The target was 4977_t:CDS:1 from Funneliformis.

Target sequence: MEPSNTNRKFQLEIVQQPIHARMSGFGEDKGRRPISPLPFVRLRILDGSKPINIDTIDAGLFILQASLHDSQTGLDVTSVNLIGEKFANGQKLEDTSGNLDIWFVYKDLSVRSEGQFFFEFNMICIGW

Starting nanobody, numbered sequentially rather than by an antibody scheme: EVQLVESGGGLVQAGGSLRLSCVASGITLKNQILAWYRQPPGNERDWVATIFEDLTQYADSVKGRFTVSRDNAKNTLYLQMNSLEPEDTATYYCWDIIVNIWGQGTLVTVSS

Predicted structure:
């Protein structure tokens, strides 16, 4: 029996969203359009209204999958349009008050087709 | 108190170069997610470049001309700007994304 997760809440915040992307040509590396700026996502884990202590949590067990959606249709276009490393492992990073949060940083994401898009993110916990 | 202070702005002719600095106090920049933004006169702030660990990323309008870097020993973020164009005229800001602190900006003016 897995521990109940109904009392824990995972709060994801996209801190820097892509402004735009341009179409890449098929089969041409120079035709790719990196997503600019790349998104940074912060995870907070709450027990009720209070953040849990994450000092002993292995942030690398959290993996955030990025998927790409067409802004006009809402359709998932990840498989045909999103190129690069679509998964990011969590990292612990410290703010000015010494508080730790889990962050996800994508290193290499591009689009094949020009357009207006938005990201969706799906979190996966490994090692349960 | 965390502060970011930009410097190195000024007047430069088109085709020239400048290096902007952003000196941090109250925080160590090594593990931060850092960005340069610019605000052209009468316009909104536009993203220029990001650096985190070995990741660097640039807006299309500056790619190949601008280089972001960090000197951890000096706790300083840099923006090397080459082949400047009048369209690069703006107030340039550094931003620490994790702590959500901006500098006050440094003005760059590129003349024809």
């Amino acid at each position: 029996m897995e521990p109940s997760n109904t009392n824990r809440k995972f709060q994801l915040e996209i801190v820097q969203q892509p402004i735009h992307a341009r179409m890449s040509g098929f089969g041409e590396d120079k035709g790719r359009r990196p997503i600019s700026p790349l998104p940074f996502v912060r995870l907070r884990i709450l027990d009720g209204s209070k953040p849990i202590n994450i000092d002993t949590i292995d942030a690398g067990l959290f993996i955030l999958q990025a998927s790409l959606h067409d802004s006009q249709t809402g359709l998932d276009v990840t498989s045909v349009n999103l190129i690069g490393e679509k998964f990011a492992n969590g990292q612990k990073l410290e703010d000015t008050s010494g508080n730790l949060d889990i962050w996800f940083v994508y290193k290499d994401l591009s689009v094949r087709s020009e357009g207006q898009f938005f990201f969706e993110f799906n979190m996966i916990c490994i090692g349960w | 108190e965390v502060q970011l202070v930009e410097s190195g702005g000024g007047l430069v002719q088109a085709g020239g170069s400048l290096r902007l600095s952003c000196v941090a106090s109250g925080i160590t920049l090594k593990n931060q997610i850092l960005a340069w933004y610019r605000q052209p006169p009468g316009n909104e702030r536009d993203w220029v470049a990001t650096i985190f660990e070995d990741l660097t990323q640039y807006a299309d309008s500056v790619k190949g001309r601008f280089t972001v870097s960090r000197d951890n020993a000096k706790n300083t973020l840099y923006l090397q700007m080459n082949s400047l164009e009048p369209e690069d005229t703006a107030t340039y800001y550094c931003w620490d994304i994790i702590v959500n602190i901006w500098g006050q900006g440094t003005l760059v003016t590129v003349s024809s």

All structures and outcomes described here are a model's predictions, plausible but untested by experiment.

## Variant 1: I27Q

I27Q, in CDR1, left predicted affinity about the same. Glutamine lay against the target's Thr96 just as isoleucine had, suggesting that this contact did not require a hydrophobic side chain. The replacement was not kept.

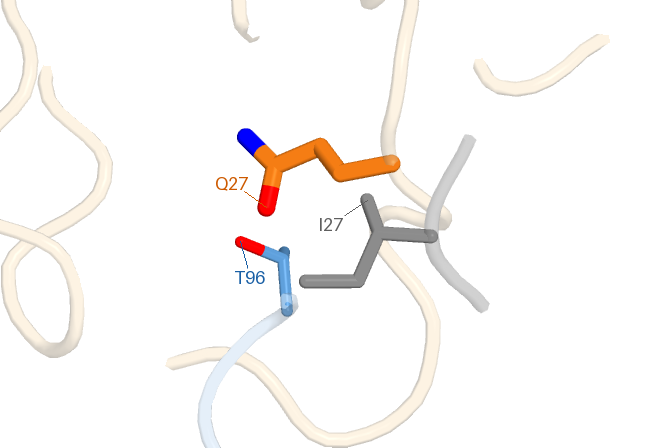
I27Q beside target Thr96, with the old side chain in gray, the new one in orange and the target in blue. These views use one predicted model apiece and draw its polar contacts as dashes; the text counts only contacts that most of the models share.

## Variant 2: V99N

V99N, in CDR3, raised predicted affinity. Asparagine kept valine's contacts with the target's Asp95 and Thr96 and added hydrogen bonding to Thr96, including its backbone. A small amide probably suited this polar patch better than a hydrocarbon did. V99N was carried forward.

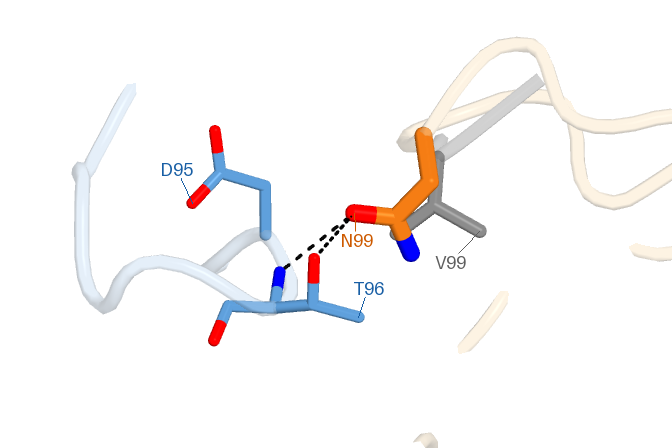
V99N with target Asp95 and Thr96.

## Variant 3: I33Y+E53S

With I33Y+E53S, predicted affinity was lower than for the best design so far. In CDR1, Ile33 had touched the target's Phe40 and Trp103, while Glu53 in CDR2 had formed a salt bridge to target Lys107. The variant could not be placed reliably, so crowding by tyrosine and loss of the charge pair both remained possible causes.

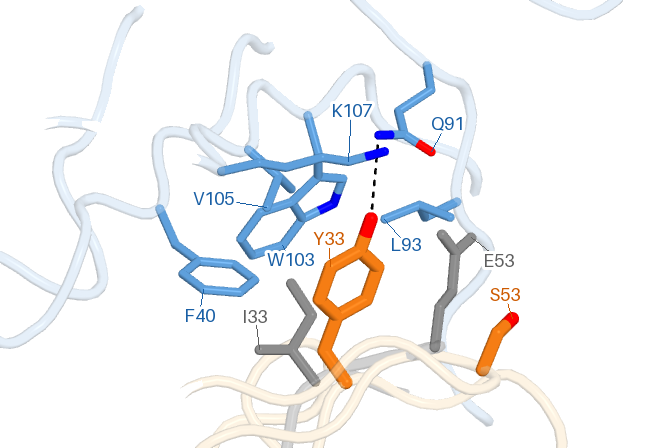
I33Y+E53S with target residues including Phe40, Trp103 and Lys107.

## Variant 4: N99H

Predicted affinity fell with N99H. The binder's Asn99 had hydrogen-bonded to target Thr96, and the bulkier histidine ring may have been unable to match that geometry, though no dependable pose emerged to show it.

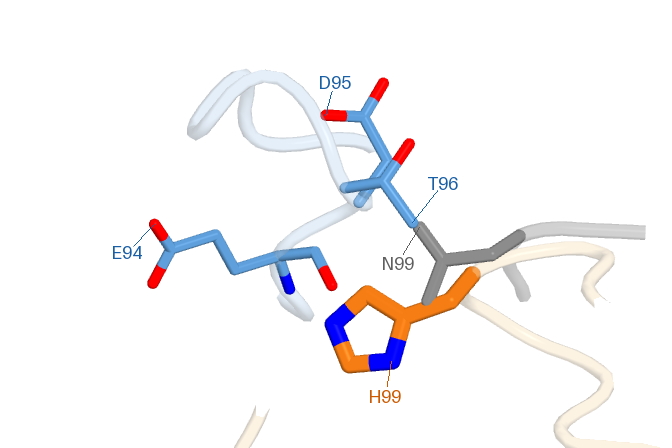
N99H near target Glu94, Asp95 and Thr96.

## Variant 5: L55W

L55W, in CDR2, gave higher predicted affinity. Leucine had only grazed the target's Val105, Tyr106 and Lys107, whereas tryptophan settled against Leu38, Phe40 and Lys107. Its broad ring apparently covered nonpolar surface beyond leucine's reach. L55W joined V99N in the best design so far.

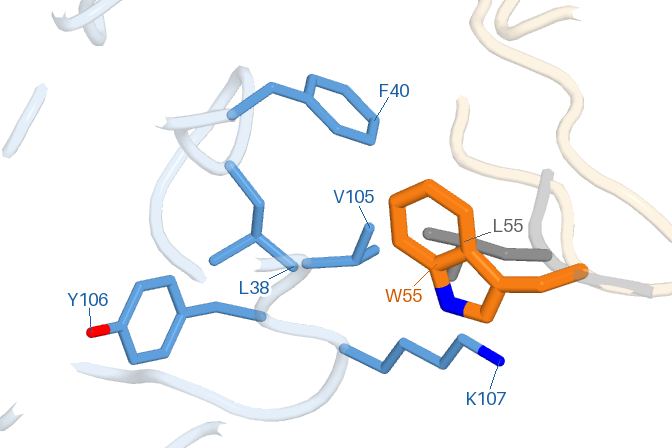
L55W among target Leu38, Phe40, Val105, Tyr106 and Lys107.

## Variant 6: F52S

F52S, in CDR2, lowered predicted affinity sharply. Phenylalanine had rested on the target's strand residues Gln91, Leu93 and Val105. The variant's binding position was uncertain, but a small, polar serine would be expected to leave this largely hydrophobic patch uncovered.

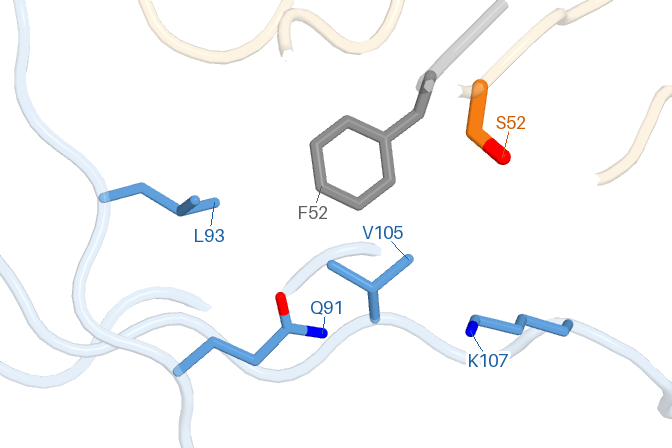
F52S with target Gln91, Leu93, Val105 and Lys107.

## Variant 7: I97Y

Predicted affinity was much lower with I97Y, in CDR3. Isoleucine had contacted the target's Val15, Phe40 and Trp103, of which tyrosine retained only Phe40. The hydrogen bond from binder Thr50 to target Gln16 also disappeared. The ring was probably too large for the space and disturbed its neighbors.

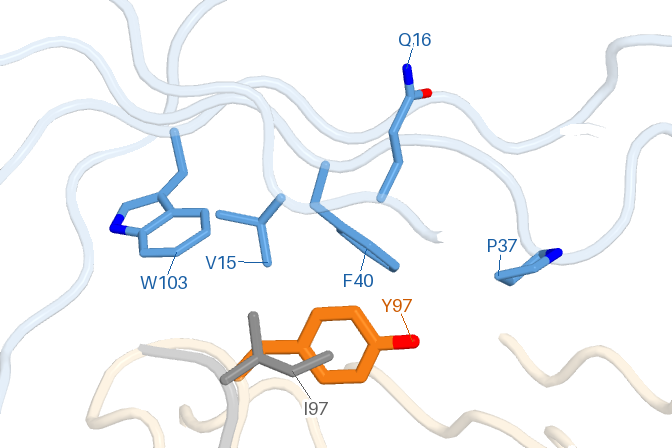
I97Y with target residues including Val15, Gln16, Phe40 and Trp103.

## Variant 8: F52R

F52R brought a large drop in predicted affinity, and the model found no convincing arrangement for the complex. Arginine is large, but also charged and flexible, which likely made it a poor substitute for a phenyl ring over the target's Leu93 and Val105.

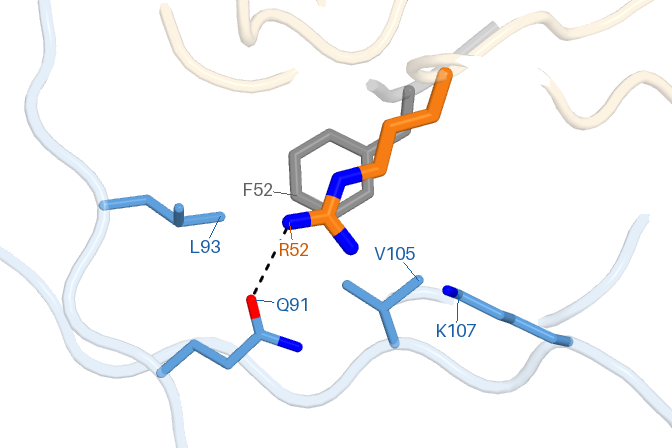
F52R beside target Gln91, Leu93, Val105 and Lys107.

## Variant 9: I97V+N99T

The CDR3 pair I97V+N99T lowered predicted affinity. Valine still reached the target's Val15 and Trp103 but no longer Phe40. Threonine stayed against target Asp95 and Thr96 without asparagine's hydrogen bond to the Thr96 backbone, and binder Thr50 lost its bond to target Gln16. Either replacement could have been responsible.

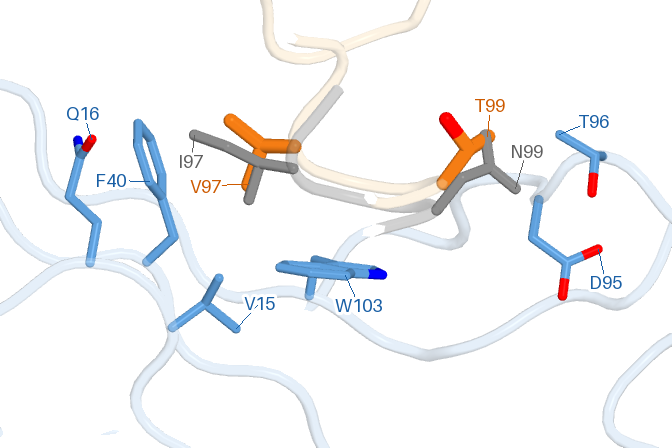
I97V+N99T with target residues including Val15, Phe40, Asp95, Thr96 and Trp103.

## Variant 10: F52Y+I98Y

For F52Y+I98Y, predicted affinity was far lower. The binder's Phe52 had covered target Gln91, Leu93 and Val105, and Ile98 in CDR3 had sat against target Leu93, Asp95 and Trp103. Both replacements added bulk and a hydroxyl near hydrophobic surface, but this variant gave no trustworthy pose and could not separate their effects.

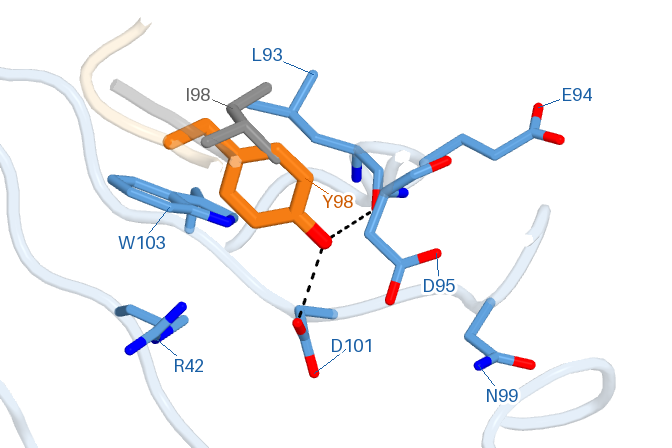
The I98Y replacement with target residues including Leu93, Asp95 and Trp103.

## Variant 11: F52Y

F52Y alone gave lower predicted affinity than the best design so far. Tyrosine remained on the target's Leu93 and Val105 and hydrogen-bonded to Gln91, but binder Ile33 lost contact with target Trp103. The new bond apparently did not repay the disturbed packing. The decline was milder than with F52Y+I98Y, implying that I98Y had done harm of its own in that pair.

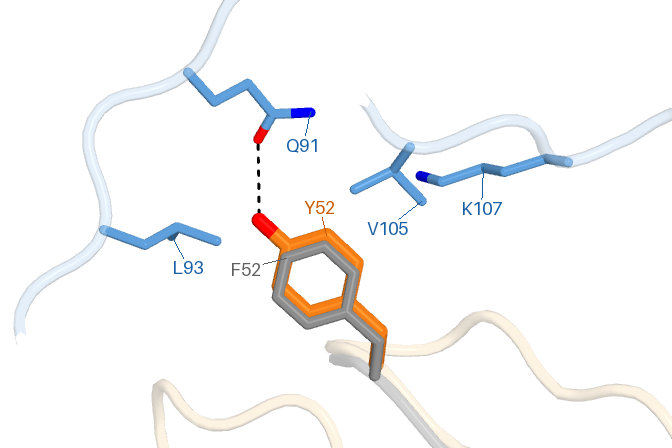
F52Y with target Gln91, Leu93, Val105 and Lys107.

## Variant 12: N99K

N99K cut predicted affinity substantially. Lysine still touched the target's Asp95 and Thr96, but bonded to the backbone of Glu94 instead of Thr96. The binder's Gln32 lost its own bond to that Glu94 backbone, and binder Ile33 came away from target Leu93 and Trp103. The long side chain may have displaced CDR1.

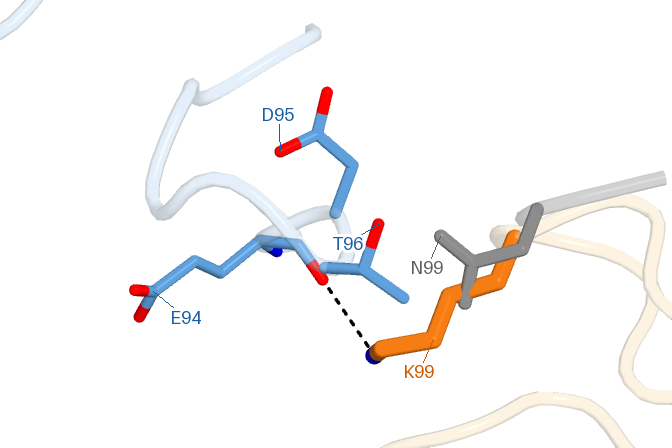
N99K beside target Glu94, Asp95 and Thr96.

## Variant 13: I33A+N99E

Predicted affinity went down with I33A+N99E. Alanine kept the contact with target Phe40 but gave up Leu93 and Trp103. Glutamate hydrogen-bonded to target Thr96, yet brought its negative charge close to that of Asp95, and binder Gln32 lost its bond to the target's Glu94 backbone. Reduced packing, repulsion or both could explain the result.

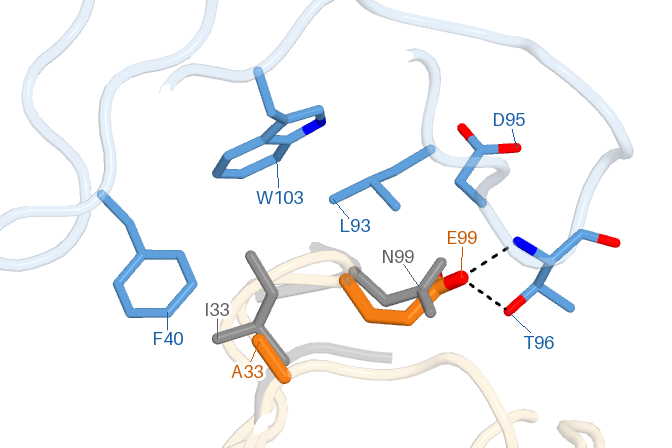
I33A+N99E with target Phe40, Leu93, Asp95, Thr96 and Trp103.

## Variant 14: W55K

W55K made predicted affinity much lower. Tryptophan had lain against the target's Leu38, Phe40 and Lys107, and the lysine variant had no well-defined placement. Removing the ring while putting a positive charge near target Lys107 was a plausible cause.

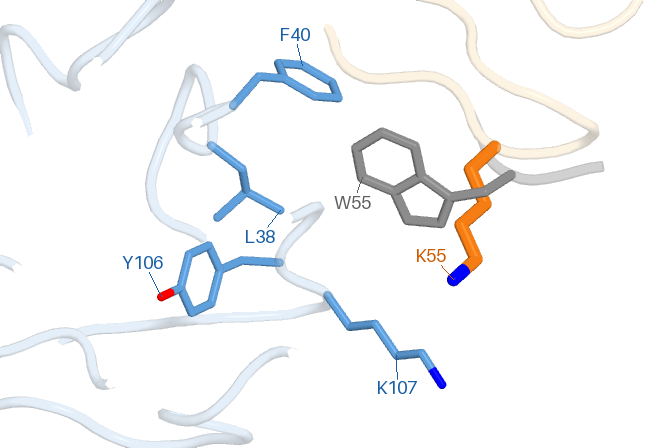
W55K near target Leu38, Phe40, Tyr106 and Lys107.

## Variant 15: I98L

With I98L, predicted affinity fell steeply. Leucine retained the target's Leu93 and Trp103 but lost Asp95, and binder Ile33 no longer met target Trp103. The position of the side-chain branch may have mattered, although these modest contact changes did not explain so large a drop.

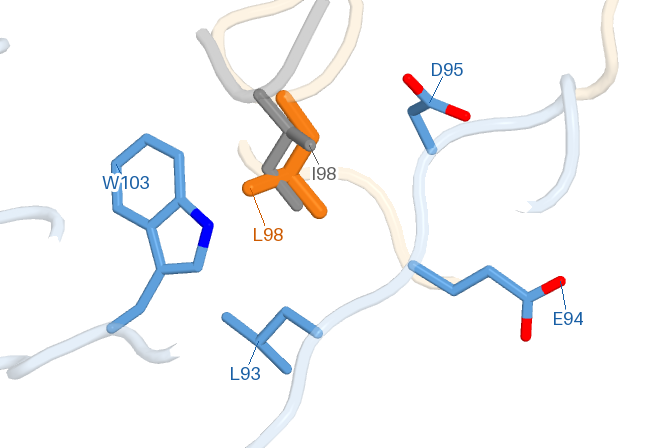
I98L with target Leu93, Glu94, Asp95 and Trp103.

## Variant 16: I33L+F52V

I33L+F52V resulted in far lower predicted affinity. Leucine kept isoleucine's contacts with target Phe40, Leu93 and Trp103 and added Val105. Valine touched target Phe40 in place of the Gln91, Leu93 and Val105 patch. Loss of the ring would fit the other results at binder position 52, but neither replacement was tested alone.

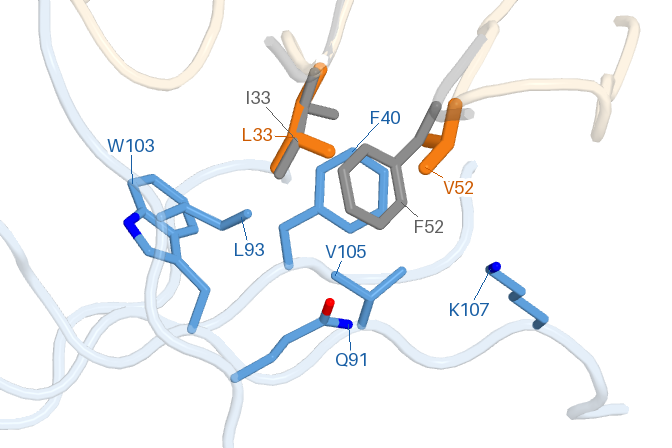
I33L+F52V with target residues including Phe40, Gln91, Leu93, Trp103 and Val105.

## Variant 17: I27Y+I97G

Predicted affinity was higher with I27Y+I97G, and both replacements were kept. Tyrosine took over isoleucine's contact with target Thr96, while glycine only brushed the target's Val15, Phe40 and Trp103. Target Phe40 now met binder Trp95 instead of Thr50, and binder Phe52 reached target Lys107. Removing a side chain may have let neighbors settle closer, but the gain could not be assigned to either replacement.

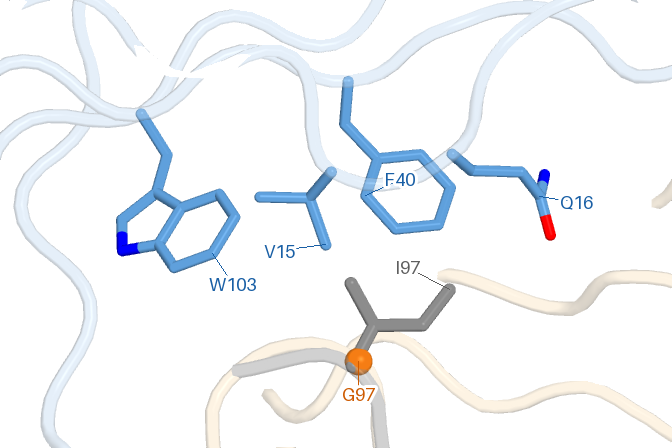
The I97G replacement with target Val15, Gln16, Phe40 and Trp103.

## Variant 18: I98V+I101L

I98V+I101L, both in CDR3, left predicted affinity essentially unchanged and was not kept. Valine, branched near the backbone like isoleucine, preserved the contacts with target Leu93, Asp95 and Trp103. The binder's Ile101 had only skimmed target Thr96, and leucine there made no consistent contact.

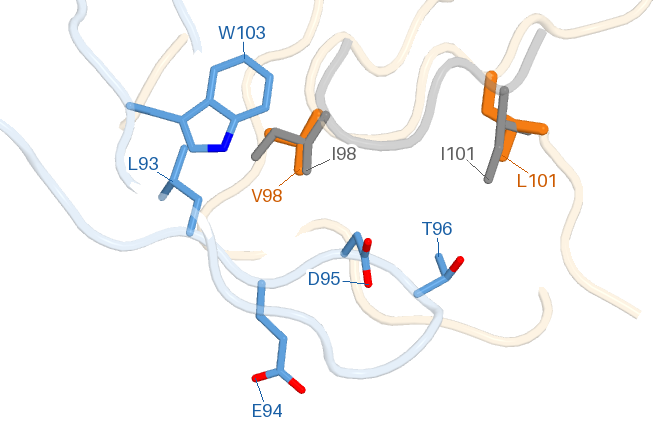
I98V+I101L with target Leu93, Glu94, Asp95, Thr96 and Trp103.

## The best design and what the predictions favored

The best design overall carried I27Y+L55W+I97G+V99N: EVQLVESGGGLVQAGGSLRLSCVASGYTLKNQILAWYRQPPGNERDWVATIFEDWTQYADSVKGRFTVSRDNAKNTLYLQMNSLEPEDTATYYCWDGINNIWGQGTLVTVSS

Its predicted affinity was much higher than that of the starting nanobody, and its interface was modelled with moderate confidence.

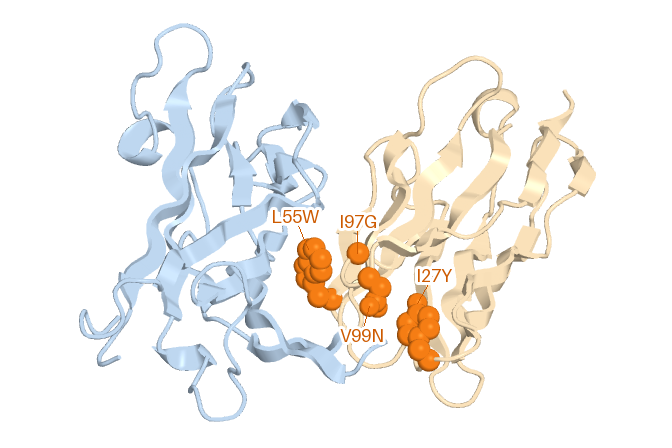
The final complex, with the target in pale blue, the binder in pale orange and the side chains that differ from the start as orange spheres.

The predictions favored close hydrophobic cover of the target's Leu38, Phe40, Leu93, Trp103 and Val105. On the binder, this meant phenylalanine at 52, tryptophan at 55 and a beta-branched side chain at 98, either isoleucine or apparently valine. Isoleucine also looked best at 33, though it was replaced only in pairs.

Around that core, the modelled binder made polar contacts: Asn99 to the target's Thr96 backbone, Gln32 to its Glu94 backbone, Tyr37 and Thr50 to its Gln16, Gln57 to its Ile35 and Leu38 backbone, and Glu53 to its Lys107. A short, neutral amide was the best option tried at binder position 99. Position 27 appeared tolerant, and glycine at 97 was favored together with Tyr27.

The binder changes that the predictions argued against were replacing Phe52, even with tyrosine, and introducing lysine at 55 or 99, histidine at 99, tyrosine at 97, or leucine and probably tyrosine at 98.